# Recognizing a strand edge and its neighboring helix on a DUF3515 protein

An exposed β-strand edge offers hydrogen bonds to any backbone that lines up with it, so specific recognition must also draw on the surrounding side chains. On this DUF3515 domain-containing protein from Cellulomonadaceae, a 71-residue minibinder has to meet such an edge along with an adjacent surface that mixes nonpolar and acidic groups. All structures and binding effects here come from computation, not experiment.

Target sequence: MPAPRPDRRSRRRPRRWTSAPAGAAASAVIASAGLTGCAPSMHVVPAPDAANPVCASVILALPEALAGLHRISTTSQGTAAWGDPTSSVVLRCGVTPLGPTTDPCVTITDTAGTSVDWVVTSDGSRAGGTWVFVTFGRTPSVELTIPQSLAADQPDAILMEVGQAAAVVHPERACT

Starting binder: MITYEGKFHKGGESIEMTLKVDEEKNDDEYYEKVYNEAVEDVKKQNPKLFRRYKPMLLSIIRSFIEEAKKR

Predicted starting complex, target first:
């Protein structure tokens, strides 16, 4: 006389989800996304001669900080940037060397005695303006683009701070 | 004394900006005096270029002052 066993489901499993702890971990993952393990990378259009080996030396000699701005990653060869992707100082090595120009030129000598000549190809002094400086008499040439808002009243401090890196390229001519 | 040097070139003319800073002085009043003296020197060298390019010339001198203050 085999008695059948009553199989009784007296209870639901209260599976509120072991997934609920995973859901809480998903909230922690959002906070982890805020860790900025992926620092933003800024797109910069590379200069025509960015592949010049001297440009690699220029980029390696650049400071981590520039006018109190921190260096950010760029996507292109021979480029550097400081600040954030929406507002940054941008350097390009390998821009077309300047020919004859009527633009003003500034010679900046740092405290180590290094002198670099910069042609002011854009006067960024007005509100919403942009400073553009290009090294003169050096091939490959270095371009520096500085929003007026980041320059404050001192774009030339930025020229002084990059002078050692710009001077990696030997001068062939000087401003007169 | 520490010396800071720059030149401004336009149209075959130039303005020389030289700032000599006493290493033993670092108060704001001293730096404003040094700044003002440098500005007057630049103005005297070429008043016409100074008027036309004043923001850029003042920027260079101010940059030297701020570099000196970091010491």
């Amino acid at each position: 006389m085999p008695a059948p066993r009553p199989d009784r489901r007296s209870r639901r499993r209260p599976r509120r989800w072991t997934s609920a702890p995973a859901g809480a971990a998903a909230s922690a993952v959002i906070a982890s996304a805020g860790l900025t393990g992926c620092a933003p990378s800024m797109h910069v259009v590379p200069a025509p001669d960015a592949a010049n080996p001297v440009c690699a030396s220029v980029i390696l000699a650049l400071p981590e900080a520039l006018a109190g701005l921190h260096r950010i990653s760029t996507t292109s060869q021979g480029t550097a940037a400081w600040g954030d992707p929406t507002s940054s100082v941008v350097l390009r090595c390998g821009v077309t060397p300047l020919g004859p120009t009527t633009d003003p030129c500034v010679t900046i000598t740092d405290t180590a005695g290094t002198s670099v000549d910069w042609v002011v190809t854009s006067d960024g002094s007005r509100a919403g303006g942009t400073w553009v400086f290009v090294t003169f008499g050096r091939t490959p040439s270095v371009e520096l683009t500085i929003p007026q808002s980041l320059a404050a009243d001192q774009p030339d401090a930025i020229l002084m701070e990059v002078g050692q890196a710009a001077a990696v390229v030997h001068p062939e001519r000087a401003c007169t | 004394m520490i010396t800071y040097e720059g030149k401004f070139h336009k149209g075959g003319e130039s303005i020389e900006m030289t700032l000599k800073v006493d290493e033993e002085k670092n108060d704001d009043e001293y730096y404003e005096k040094v700044y003002n003296e440098a500005v007057e020197d630049v103005k005297k060298q070429n008043p016409k270029l100074f008027r036309r390019y004043k923001p850029m010339l003042l920027s260079i001198i101010r940059s030297f002052i701020e570099e000196a203050k970091k010491r």

Below, residues numbered above 100 belong to the target and all others to the binder. The binder's first strand pairs with Cys105, Thr107 and Thr109. Its second helix lies against Val106, Val120, Trp131 and the stretch from Asp153 to Glu161. Each mutant is made from and compared with the current lead, initially the starting binder.

## Leucine in place of both Ile60 and Phe64

The mutant is a poorer predicted binder. Ile60 packs against Val106 and Asp156, whereas leucine keeps only Asp156. Leu64 hardly reaches Met160, on which the phenyl ring rested, and the Lys70–Glu161 salt bridge disappears. Both replacements are hydrophobic, which suggests that shape and reach matter here.

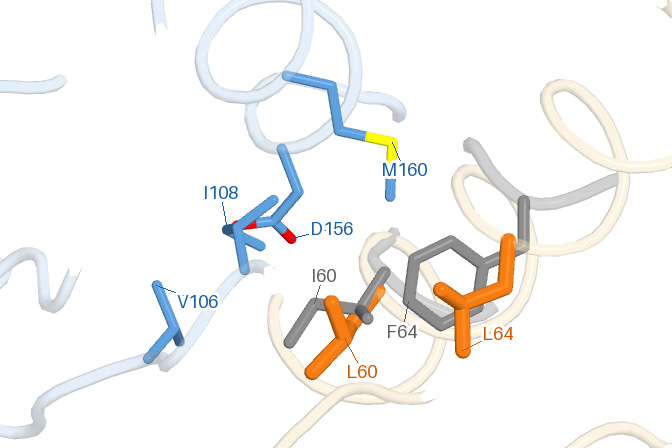
Leucines at binder positions 60 and 64 near Val106, Ile108, Asp156 and Met160, with old side chains gray, new ones orange and target residues blue. The close-ups each come from a single predicted structure, whose polar contacts are dashed; only those that persist from model to model count as bonds in the text.

## Leucine in place of Phe64, glutamine in place of Glu66

This pair is predicted to be neutral. Leu64 again only grazes Met160, while Gln66 turns a packing contact with Gln154 into a hydrogen bond. Elsewhere, Met56 gains Pro104 and Asp123, but Ser59 and Ser63 each lose a hydrogen bond. Unless these gains mask a cost, Leu60 is the likelier liability in the preceding mutant.

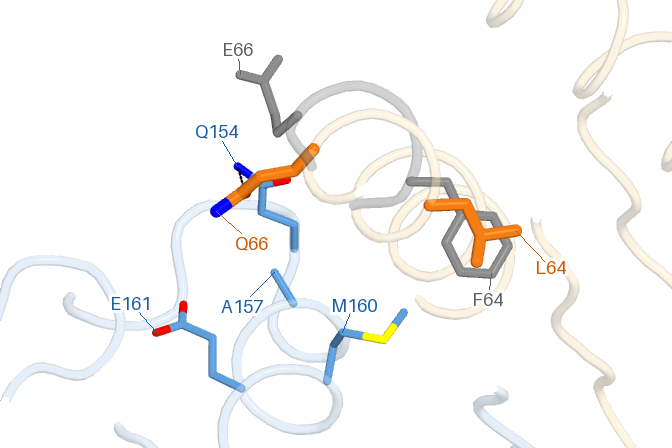
Gln66 and Leu64 with the target's Gln154, Ala157, Met160 and Glu161.

## Leucine in place of Lys7, serine in place of Lys10

Predicted affinity is far lower. Leu7 preserves the backbone pairing with Thr107, though His9 loses its hydrogen bond to that residue. Ser10 still touches Pro104 but lacks the lysine's hydrogen bond to the Thr102 backbone, presumably because it is too short. Either mutation could be responsible.

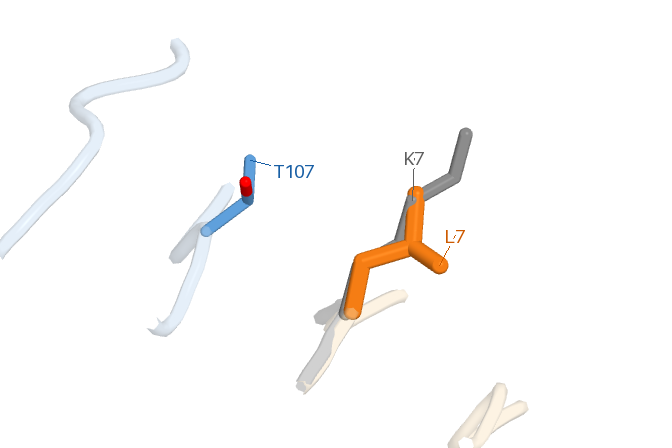
Leucine in place of Lys7, beside the target's Thr107.

## Serine in place of Arg62, arginine in place of Lys70

Predicted affinity is essentially unchanged. Serine touches Gln154 as arginine did, and Arg70 keeps both the positive charge and the salt bridge to Glu161. Position 62 apparently has no need of a long side chain.

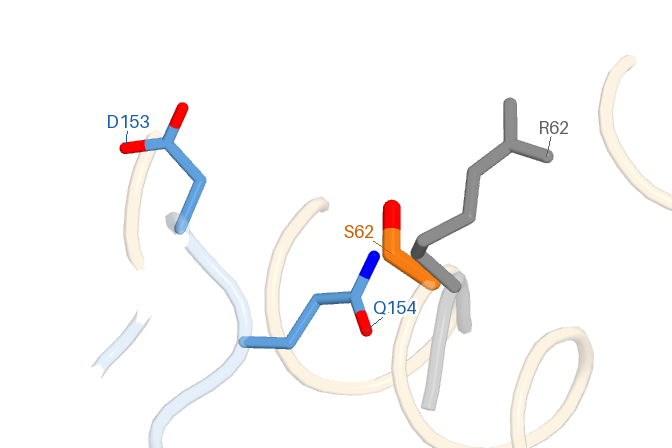
Serine in place of Arg62, near the target's Asp153 and Gln154.

## Glutamine in place of Glu5, methionine in place of Lys10

The result is a much poorer predicted binder. Gln5 maintains the backbone pairing with Thr109. Methionine is long enough to pack against Thr102 and Pro104, but has no donor for the Thr102 carbonyl, and Phe8 loses contact with Val106. Length alone seems not to replace the lysine.

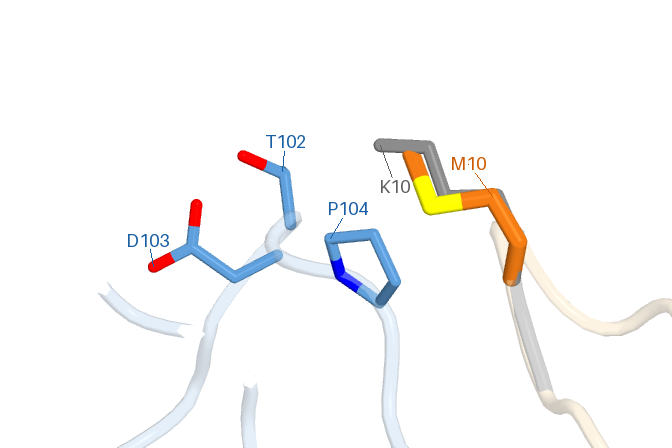
Methionine in place of Lys10, with the target's Thr102, Asp103 and Pro104.

## Isoleucine in place of Lys10, histidine in place of Arg62

These mutations are predicted to be deleterious. His62 retains contact with Gln154, but Ile10 leaves Thr102 and Pro104 for Val106 as the strand slips by two residues. His9 now pairs with Thr107 and Gly11 with Cys105, while Glu5 and Lys7 lose their backbone partners and Tyr4 leaves Thr111. A bond from position 10 to Thr102 may therefore help set the strand's register.

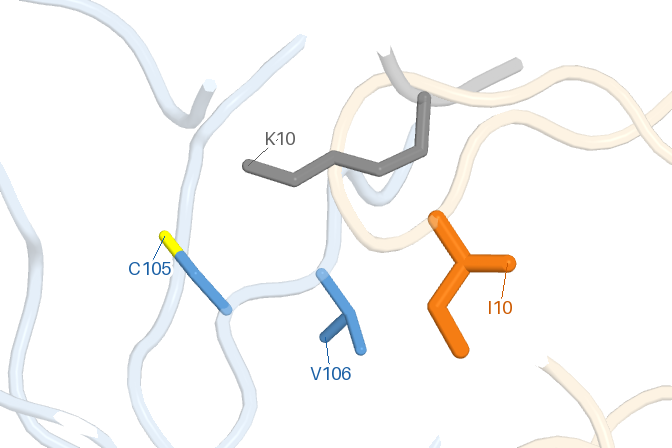
Isoleucine in place of Lys10 near the target's Cys105 and Val106, with the old binder superimposed on the new pose.

## Glutamate in place of Phe8, arginine in place of Ile60

Predicted affinity is much lower, and no reliable binding arrangement emerges. Both original side chains pack against Val106, with Phe8 also covering Pro104. Burying charges on this nonpolar patch would carry a heavy desolvation cost, a plausible explanation even with the acidic Asp156 nearby.

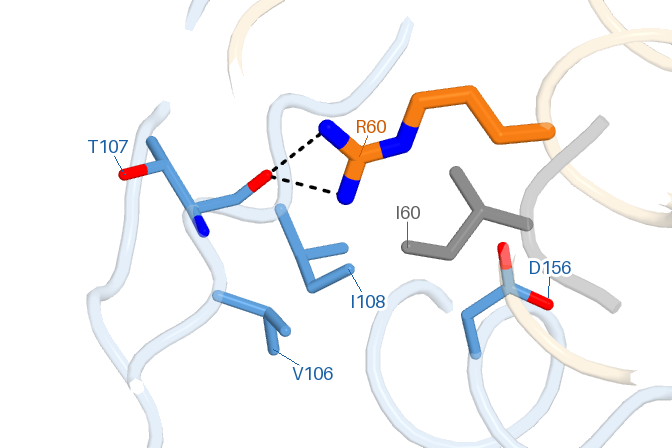
Arginine in place of Ile60, with the target's Val106, Thr107, Ile108 and Asp156.

## Lysine in place of Glu5, aspartate in place of Glu67

This mutant is a better predicted binder and becomes the current lead. Lys5 keeps the backbone pairing with Thr109, and Asp67 still packs against Met160. Met56 adds Pro104 and Asp123, while Ser59 loses its bond to the Asp153 backbone. The same shifts appeared earlier without benefit, so the contacts explain little. Reversing a negative charge may suit this acidic site, although no new salt bridge forms.

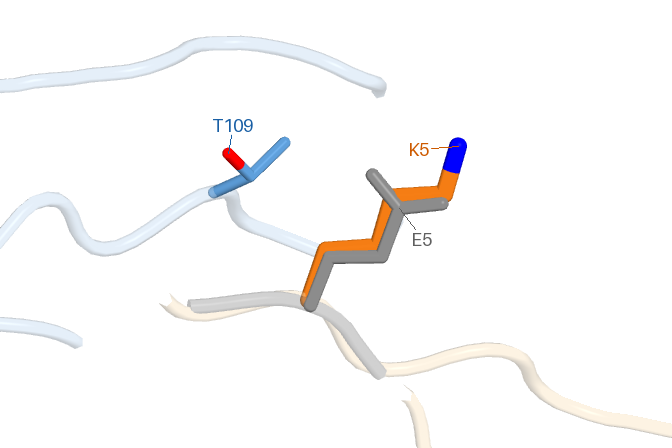
Lysine in place of Glu5, beside the target's Thr109.

## Leucine in place of Lys7, methionine in place of Arg62

Predicted affinity is lower. Leu7 adds packing against Thr107, and Met62 settles against Gln154, which arginine only brushed. However, Met56 loses Pro104 and Asp123, and Glu66 loses Gln154. Since position 62 tolerated serine, suspicion falls on Leu7, though the removal of two positive charges could also matter.

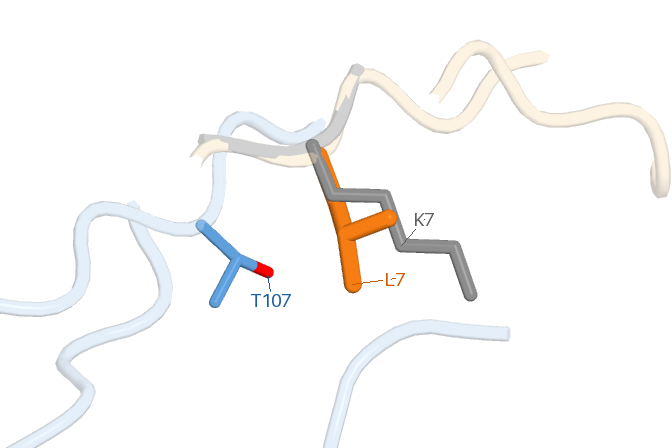
Leucine in place of Lys7, against the target's Thr107.

## Phenylalanine in place of Glu66, valine in place of Asp67

The pair is predicted to be beneficial and joins Lys5 in the current lead. Phe66 takes over the packing against Gln154. Valine contacts Ala157 as well as Met160, and Ser63 gains a hydrogen bond to the Asp156 backbone. Nonpolar side chains probably suit the alanine and methionine better than carboxylates do, and two negative charges leave an acidic neighborhood. The individual contributions cannot be separated.

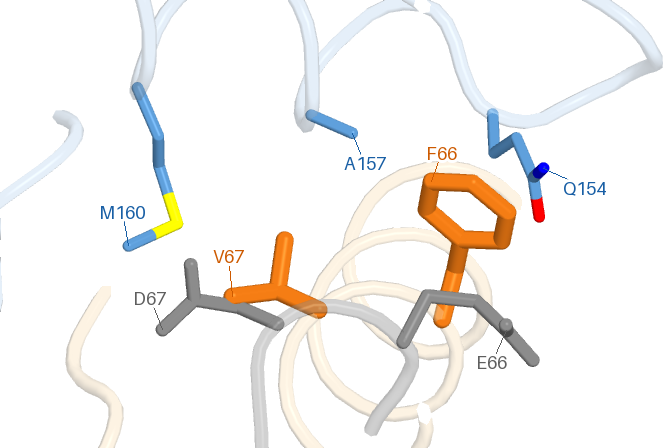
Phe66 and Val67 with the target's Gln154, Ala157 and Met160.

## Aspartate in place of Pro55, methionine in place of Ile60

Predicted affinity holds steady, so the lead stands. Asp55 gives up the proline's marginal contact with Ser125. Unlike leucine, flexible methionine preserves packing against both Val106 and Asp156. Arg62 gains a salt bridge to Asp153, Ser59 trades its bond to Asp156 for one to the Asp153 backbone, and Tyr4 loses a contact with Met160.

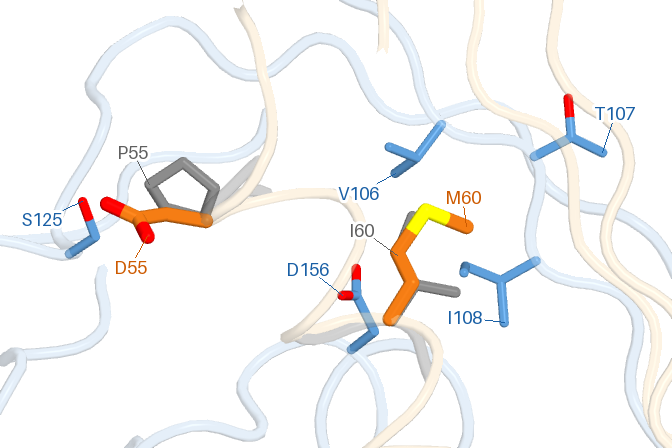
Met60 and Asp55 with the target's Val106, Thr107, Ile108, Ser125 and Asp156.

## Proline in place of Lys20, lysine in place of Pro55

The predicted effect is neutral. Position 20, on the second strand, makes no lasting target contact before or after, and Lys55 makes none either. Tolerance of both charges at position 55 suggests that it lies outside the working interface.

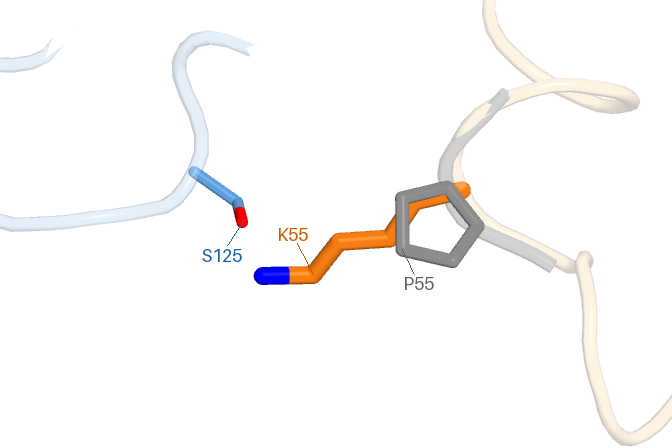
Lysine in place of Pro55, near the target's Ser125.

## Lysine in place of both Pro55 and Arg62

This mutant is neither a better nor a poorer predicted binder. Lys55 skims Ser125, as proline did. In the current lead, Arg62 packs against Asp153 and bonds to its backbone, whereas lysine forms a salt bridge with it. Ion pairs at an exposed rim often yield little because water competes for both partners.

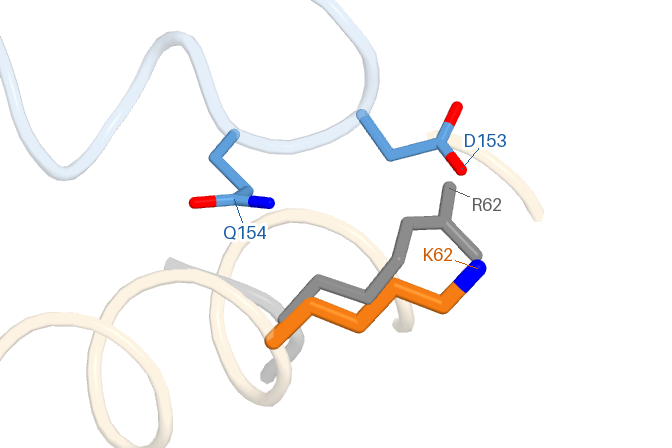
Lysine in place of Arg62, with the target's Asp153 and Gln154.

## Histidine in place of Lys10, lysine in place of Arg62

Again the mutations are predicted to be neutral. Lys62 repeats its salt bridge to Asp153. Histidine, unlike serine, methionine or isoleucine, retains both the Thr102 backbone hydrogen bond and the Pro104 contact. Position 10 thus appears to need a donor with sufficient reach more than lysine itself.

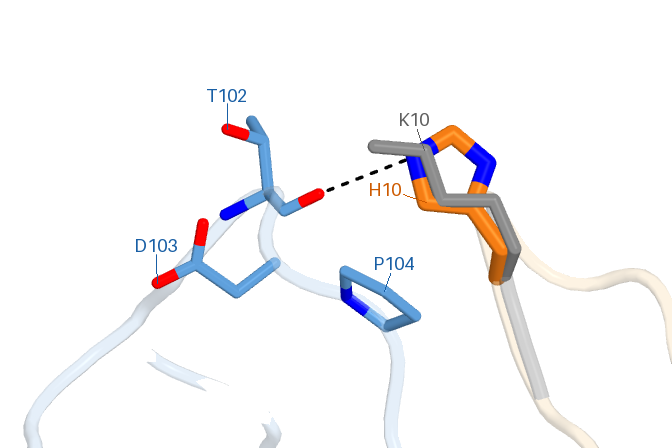
Histidine in place of Lys10, with the target's Thr102, Asp103 and Pro104.

## Leucine in place of Phe8, methionine in place of Phe64

A poorer predicted binder results. Leu8 contacts Val106 instead of Pro104, and although Met64 still packs against Met160, Tyr4 no longer does. Aromatic rings stack well on proline, and position 64 tolerated leucine in one mutant, so losing Phe8 is the more likely cause.

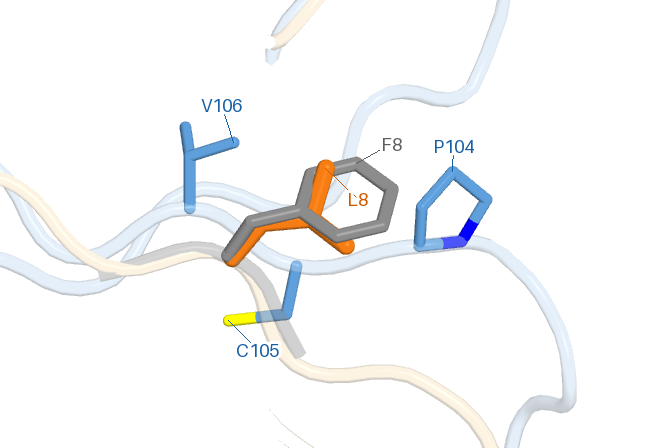
Leucine in place of Phe8, with the target's Pro104, Cys105 and Val106.

## What the target asks of a binder

The best design has lysine in place of Glu5, phenylalanine in place of Glu66 and valine in place of Glu67. It is a better predicted binder than the starting design, with a confidently modelled interface.

Final binder: MITYKGKFHKGGESIEMTLKVDEEKNDDEYYEKVYNEAVEDVKKQNPKLFRRYKPMLLSIIRSFIFVAKKR

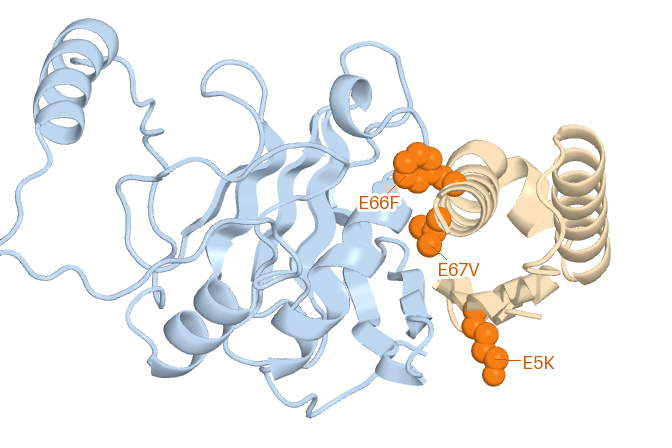
The final complex, with the target pale blue, the binder pale orange and side chains that differ from the start as orange spheres.

Because mutations came in pairs, preferences at single positions remain inferences. The predictions favor a strand whose positions 5, 7 and 9 pair with Thr109, Thr107 and Cys105, with lysines at 5 and 7. They also favor an aromatic ring at 8 over Pro104 and a donor at 10, lysine or histidine, that reaches the Thr102 backbone.

On the helix, they favor isoleucine or methionine at 60 against Val106, and nonpolar side chains at 64, 66 and 67 over Met160, Gln154 and Ala157. Tyr4, His9, Tyr53, Met56, Ser59 and Ser63 also contact the target but were never varied. Positions 55 and 62 appear permissive.

The changes to avoid, by these predictions, are charges at 8 and 60, leucine at 7, 8 or 60, and any residue at 10 that gives up the bond to Thr102.